# Side-chain recognition between a nanobody and a mannose-6-phosphate isomerase domain

The target is a mannose-6-phosphate isomerase type II C-terminal domain-containing protein, and the binder is a 124-residue nanobody.

Target sequence: MTKEVKIEKDLSRPWGGFVKFIENKPCTVKILQIKKGESLSLQSHKLREEFWYVVSGKIRVTIGKSLKSLKKKILKEGQFISVPKNFLHRIEAVENSKILEISIGRFKENDEIRYEDKYGRK

Starting binder: EVQLVESGGGVVQPGRSLRLSCAASGFTPVDSVDHWVRQAPGKGLEWIGNINKEGTTKYNPSLKSLVTISRDDSTNTLYLQMNSLRAEDTAIYYCARITLSLLDENVIGLSMSWGKGTLVTVSS

Computed backbone of the complex, before any changes:
Amino acid sequence: MTKEVKIEKDLSRPWGGFVKFIENKPCTVKILQIKKGESLSLQSHKLREEFWYVVSGKIRVTIGKSLKSLKKKILKEGQFISVPKNFLHRIEAVENSKILEISIGRFKENDEIRYEDKYGRK
Amino acid sequence: EVQLVESGGGVVQPGRSLRLSCAASGFTPVDSVDHWVRQAPGKGLEWIGNINKEGTTKYNPSLKSLVTISRDDSTNTLYLQMNSLRAEDTAIYYCARITLSLLDENVIGLSMSWGKGTLVTVSS
Repeated sequence: MTKEVKIEKDLSRPWGGFVKFIENKPCTVKILQIKKGESLSLQSHKLREEFWYVVSGKIRVTIGKSLKSLKKKILKEGQFISVPKNFLHRIEAVENSKILEISIGRFKENDEIRYEDKYGRK
Repeated sequence: EVQLVESGGGVVQPGRSLRLSCAASGFTPVDSVDHWVRQAPGKGLEWIGNINKEGTTKYNPSLKSLVTISRDDSTNTLYLQMNSLRAEDTAIYYCARITLSLLDENVIGLSMSWGKGTLVTVSS
């Protein structure tokens, strides 16, 4: 089955084109700088969805609906991933990496759920 | 990864026609747009036109009566037909492809690839 990209874009401009992640909605935008070999906690958020765009480097993303359905995906410069609400997610830096994180929706400190990975760490 | 190679350039007399080719290799994208761009000696880049995945073309209004862009999907080859060539059409001609690829579930790649260019010289 062919997968269709569900992101607004226009690649036909004389100067090139664009991909649009968000338009006219509340969001939080961060640059994450993660040293080679370091990782963030496995977590999920009820109120936010996220995009992660690899500005430089290479990362391994763990993502899934539940602890039993986690998948690992490699992303390098120029690639991005959509992280839906309530999906478990983690970033590990394979190389020193800079990631543009766009979080769409309401930020709330207690919205984050951290999970122990299957090896007993939180 | 998309690789692009232009060909068909050379020396041509004014008033003649020339067809340039751009052979593309690599993975088939979810969406892509192919562009032709040129750079005359001492000048900046000038956009000629493009063709999207569906075959719809757009052209620089100043060139639209002189050029035609087409693509043969069976050979993954982009073409630029130029007619009634003039001395000011002397330039290096480049093809470029902007690609949006679904690389894995929820993983998307956006990239732009350029060819190395082919020189067209219009002179007597």

The site combines a loop region, including Lys9, Leu11 and Ser12, with strand residues between Lys71 and Ser82. The binder's CDR3 reaches both, while CDR1 and CDR2 meet the loop region. Numbering is sequential along each chain and follows no antibody scheme.

All structures and outcomes here come from computation, not measurement. Each trial edits the reference, the best design so far, and is compared with it.

1. G109T replaces a CDR3 glycine that only grazes target Gly78 and Gln79. In this binder, the edit is predicted to boost binding, and it is carried forward. Thr109 hydrogen-bonds to the Gly78 backbone and rests against Gln79, although binder Leu110 loses its backbone bond to Gly78. Threonine probably fills unused space and favors an extended backbone.

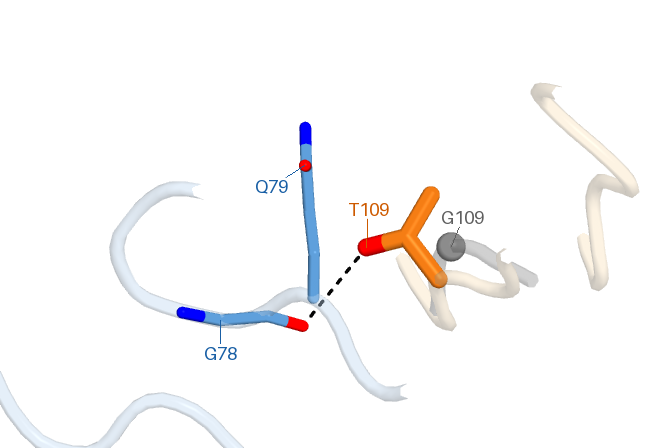
G109T beside target Gly78 and Gln79, with the old side chain gray, the new one orange and target residues blue. The close-ups each come from a single predicted structure, whose polar contacts are dashed; only those that persist from model to model count as bonds in the text.

2. V107I/L110R alters a valine that contacts target Lys73, Leu75 and Ile81, and a leucine that contacts target Val19. One would expect this variant to bind far more weakly than the reference. No reliable bound arrangement emerges. Crowding at 107 or charge beside a nonpolar surface at 110 could be responsible, but the effects cannot be separated.

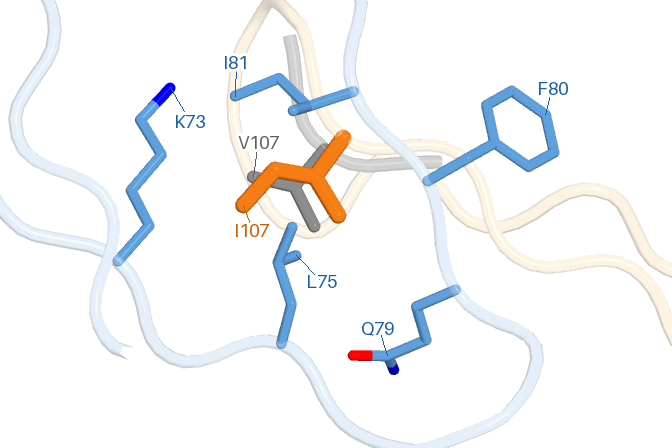
V107I among target Lys73, Leu75, Gln79, Phe80 and Ile81.

3. N106S shortens a CDR3 residue that touches target Ser82 and shares a backbone hydrogen bond with it. In the modelled complex, the variant binds far less favorably than the reference, and its placement is uncertain. Serine could make the same backbone bond, so the contacts do not explain the loss. Asparagine may help shape the loop.

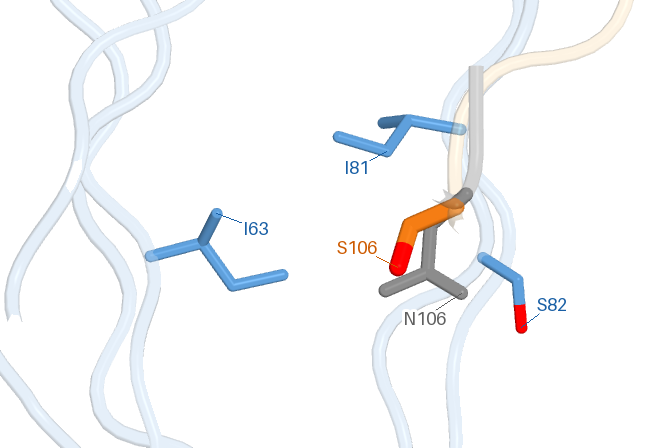
N106S laid onto the reference pose, near target Ile63, Ile81 and Ser82.

4. L100S/V107Q makes two CDR3 positions polar. Leu100 lies against target Val5 and Lys9, and Val107 against target Lys73, Leu75 and Ile81. The resulting complex is predicted to be far looser than with the reference, and has no dependable geometry. Lost hydrophobic packing is a plausible cause, though neither edit can be blamed individually.

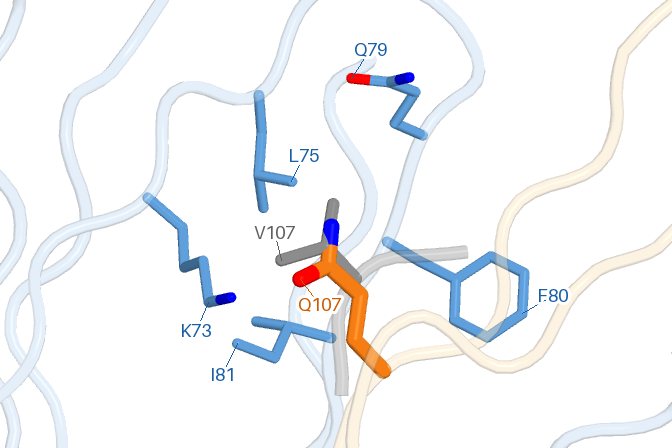
V107Q among target Lys73, Leu75, Gln79, Phe80 and Ile81.

5. I98P/L100I changes Ile98, which covers target Leu11, Gly16 and Gly17, and Leu100, which meets target Val5 and Lys9. Computationally, the variant behaves as a severely compromised binder, with no well-defined docking. Proline restricts the backbone and removes an amide hydrogen, while isoleucine moves a branch closer to the main chain. Either might distort the start of CDR3.

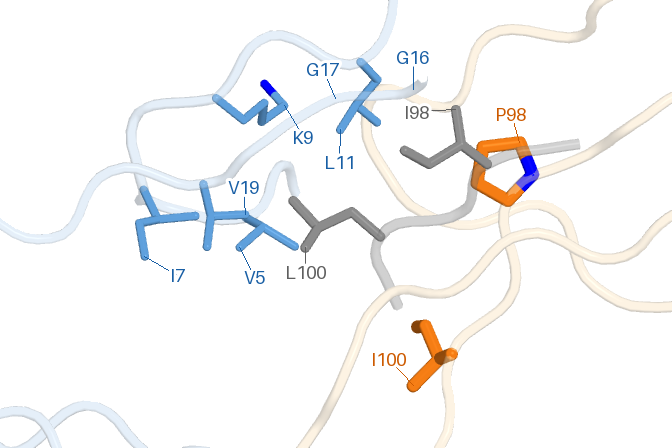
I98P/L100I laid onto the reference pose, near target Val5, Lys9, Leu11, Gly16 and Gly17.

6. N50L/I98L replaces CDR2 Asn50, which hydrogen-bonds to the backbone of target Ser12, and Ile98, which sits over target Leu11, Gly16 and Gly17. Think of the pair as a predicted upgrade to binding; both edits enter the reference. Leu50 now leans on Ser12, and binder Lys58 supplies a hydrogen bond to that backbone. Leu98 keeps Leu11 and Gly16. The gain may come from adding packing while the backbone retains a polar partner, but this trial isolates neither edit.

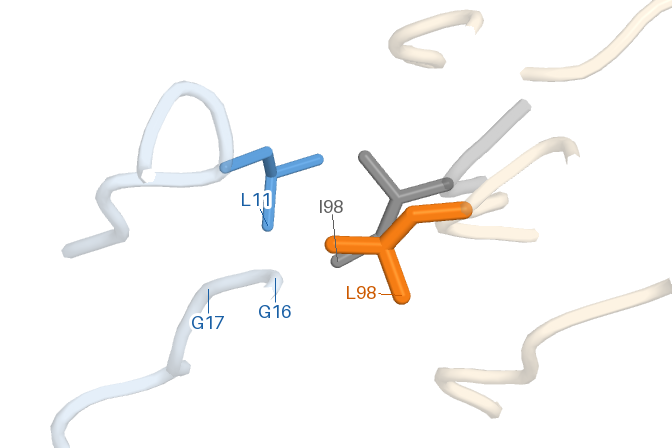
I98L beside target Leu11, Gly16 and Gly17.

7. V107Y puts an aromatic ring where valine nestles among target Lys73, Leu75 and Ile81. In this binder, the edit sharply reduces predicted binding, and no convincing complex forms. The space probably suits a small nonpolar side chain, a reading consistent with the paired trials that placed isoleucine or glutamine here.

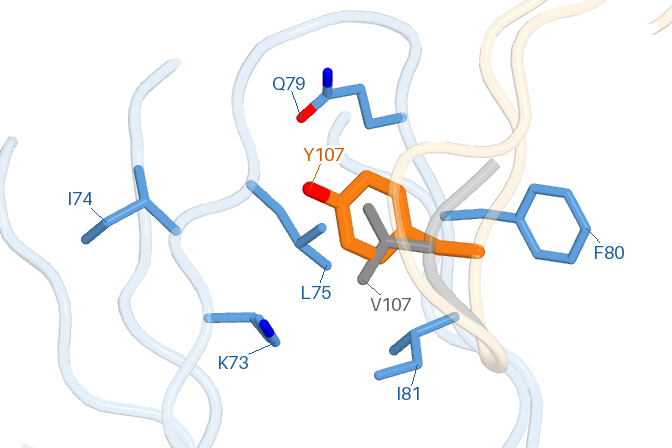
V107Y among target Lys73, Ile74, Leu75, Gln79, Phe80 and Ile81.

8. L100Y enlarges a leucine that, in the current reference, rests on target Lys9. One would expect this variant to bind more weakly than the reference. Tyr100 keeps Lys9 and reaches target Val19, but binder Val30 and Ile108 lose target Val5, and binder Asp104 loses its salt bridge to target Lys73. Accommodating the ring seems to disturb contacts elsewhere.

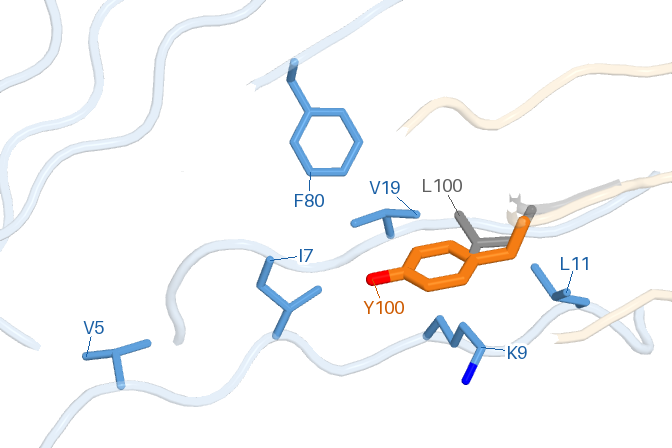
L100Y near target Val5, Ile7, Lys9, Leu11, Val19 and Phe80.

9. E105P removes a CDR3 glutamate that forms a salt bridge with target Lys71 and, through its backbone, a hydrogen bond to target Lys73. In the modelled complex, the variant binds much less favorably than the reference. Pro105 makes neither interaction and merely brushes target Lys3 and Val5. Hydrogen bonds from binder Asn106 and Thr109 to the target backbone also vanish, suggesting that the whole segment shifts.

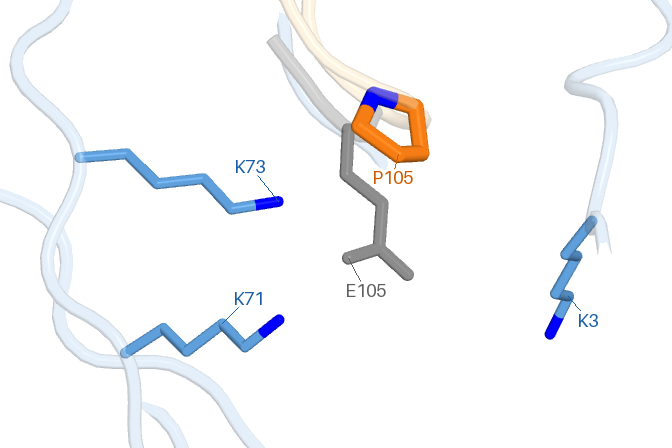
E105P with target Lys3, Lys71 and Lys73.

10. N106F replaces the asparagine whose backbone pairs with target Ser82. The complex is predicted to be looser than with the reference. Phe106 contacts target Ile63, Lys73, Ile81 and Phe87, but the Ser82 bond is gone. Binder Glu105 also loses its hydrogen bond to Lys73, and binder Val107 its contact with Ile81. Like serine, phenylalanine may fail to support the loop's shape, and its added packing does not appear to repay the cost.

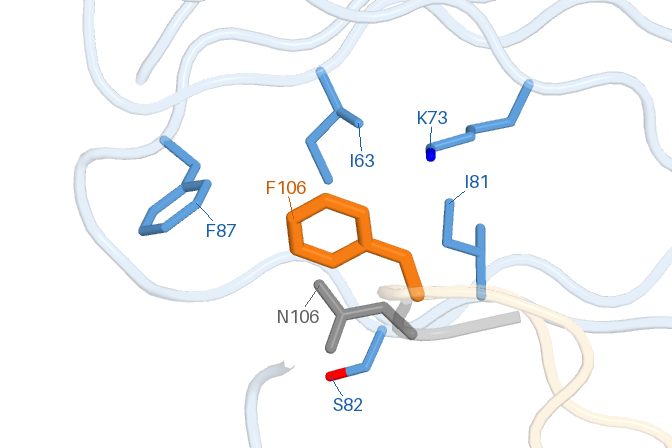
N106F among target Ile63, Lys73, Ile81, Ser82 and Phe87.

11. I108Y changes a CDR3 residue that touches target Val5 and Phe80 and pairs with the Phe80 backbone. Computationally, the variant behaves as an improved binder and becomes the reference. Tyr108 preserves these interactions and adds target Ile7, which binder Leu100 now also meets. The ring probably covers more of this hydrophobic patch without straining the backbone pairing.

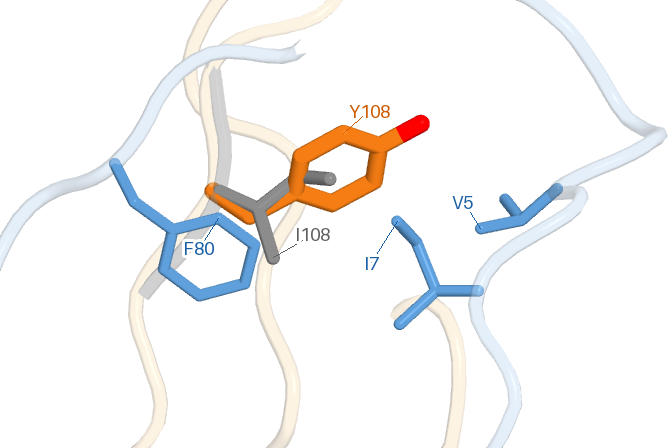
I108Y beside target Val5, Ile7 and Phe80.

12. V30I lengthens a CDR1 valine that has no persistent target contact in the current reference. Think of it as a neutral edit for predicted binding; it is not carried forward. Ile30 reaches target Val5, but this apparently peripheral contact seems to add little.

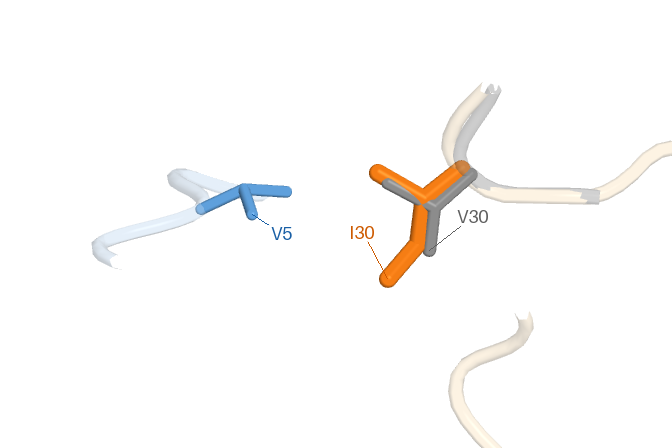
V30I beside target Val5.

13. Y108W enlarges the ring lying against target Val5, Ile7 and Phe80. In this binder, the edit leaves predicted binding essentially unaltered, and tyrosine stays. Trp108 retains Ile7, Phe80 and the backbone bond but gives up Val5. The patch appears to accept either aromatic side chain.

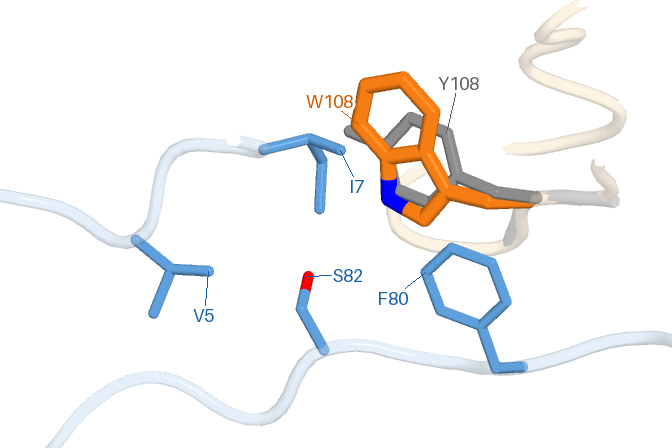
Y108W near target Val5, Ile7, Phe80 and Ser82.

14. L98I restores the starting residue where leucine touches target Leu11 and Gly16. One would expect this variant to bind about as tightly as the reference, which keeps Leu98. Ile98 holds both contacts and adds target Gly17. The two isomers seem interchangeable, which points to N50L as the likely source of the gain in trial 6.

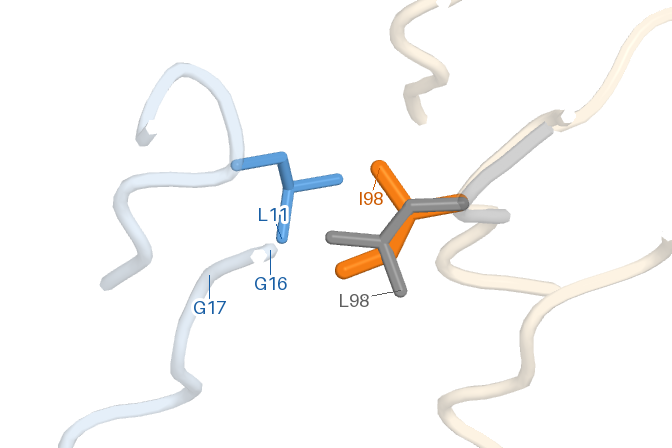
L98I beside target Leu11, Gly16 and Gly17.

15. V33I adds one carbon to a CDR1 valine seated against target Leu11 and Ser12. In the modelled complex, the variant binds far less favorably than the reference. Ile33 touches the same residues, and binder Leu98 even gains target Gly17, so the contacts leave the loss unexplained. A tight limit on size is one possibility.

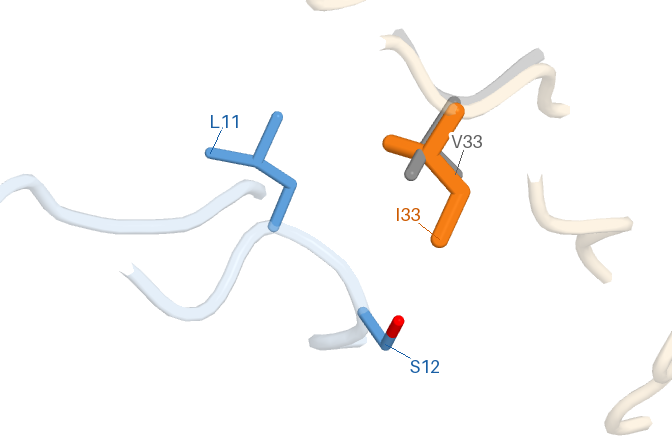
V33I beside target Leu11 and Ser12.

16. V30N puts a polar amide in place of the CDR1 valine that lacks a lasting target contact. The complex is predicted to be about as tight as with the reference, so valine remains. Asn30 likewise finds no stable partner, and nearby packing rearranges with little net effect. Together with V30I, this suggests a permissive position.

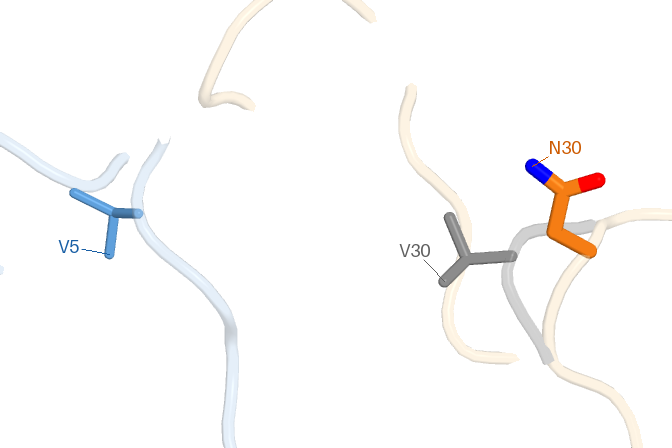
V30N near target Val5.

The best design of the series is the variant from trial 11, which carries N50L/I98L/I108Y/G109T relative to the start. Its predicted binding is far better than that of the starting binder, and its interface is modelled with confidence.

Final binder: EVQLVESGGGVVQPGRSLRLSCAASGFTPVDSVDHWVRQAPGKGLEWIGLINKEGTTKYNPSLKSLVTISRDDSTNTLYLQMNSLRAEDTAIYYCARLTLSLLDENVYTLSMSWGKGTLVTVSS

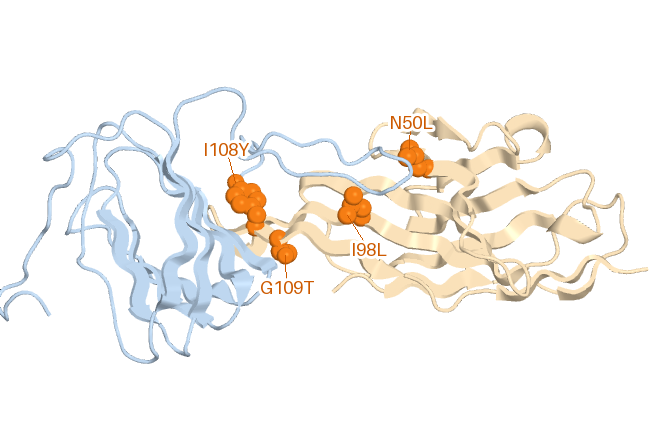
The final complex, with the target pale blue, the binder pale orange and side chains that differ from the start as orange spheres.

The predictions favor a binder whose CDR3 runs along the target strand, with Asn106, Tyr108 and Thr109 hydrogen-bonded to the backbones of target Ser82, Phe80 and Gly78. Along this segment they prefer asparagine at 106, a compact valine at 107, tyrosine or tryptophan at 108, and threonine over glycine at 109. The binder's acidic Asp104 and Glu105 complement target Lys73 and Lys71.

Against the target's loop region, the favored binder residues are mostly aliphatic: valine at 33, leucine at 50 and 100, and leucine or isoleucine at 98. Binder Leu110 covers target Phe18 and Val19, while binder Asp31 and Lys58 provide polar partners for target Lys9 and Ser12. Position 30 tolerates both substitutions tried.

The predictions argue against proline at 105, serine or phenylalanine at 106, and extra bulk at 33, 100 or 107. Proline at 98, polar residues at 100 and 107, and arginine at 110 are also suspect, though tested only in pairs. Added side-chain contact appears most useful where it leaves the backbone pairing with target Phe80 and Ser82, and the neighboring salt bridges, in place.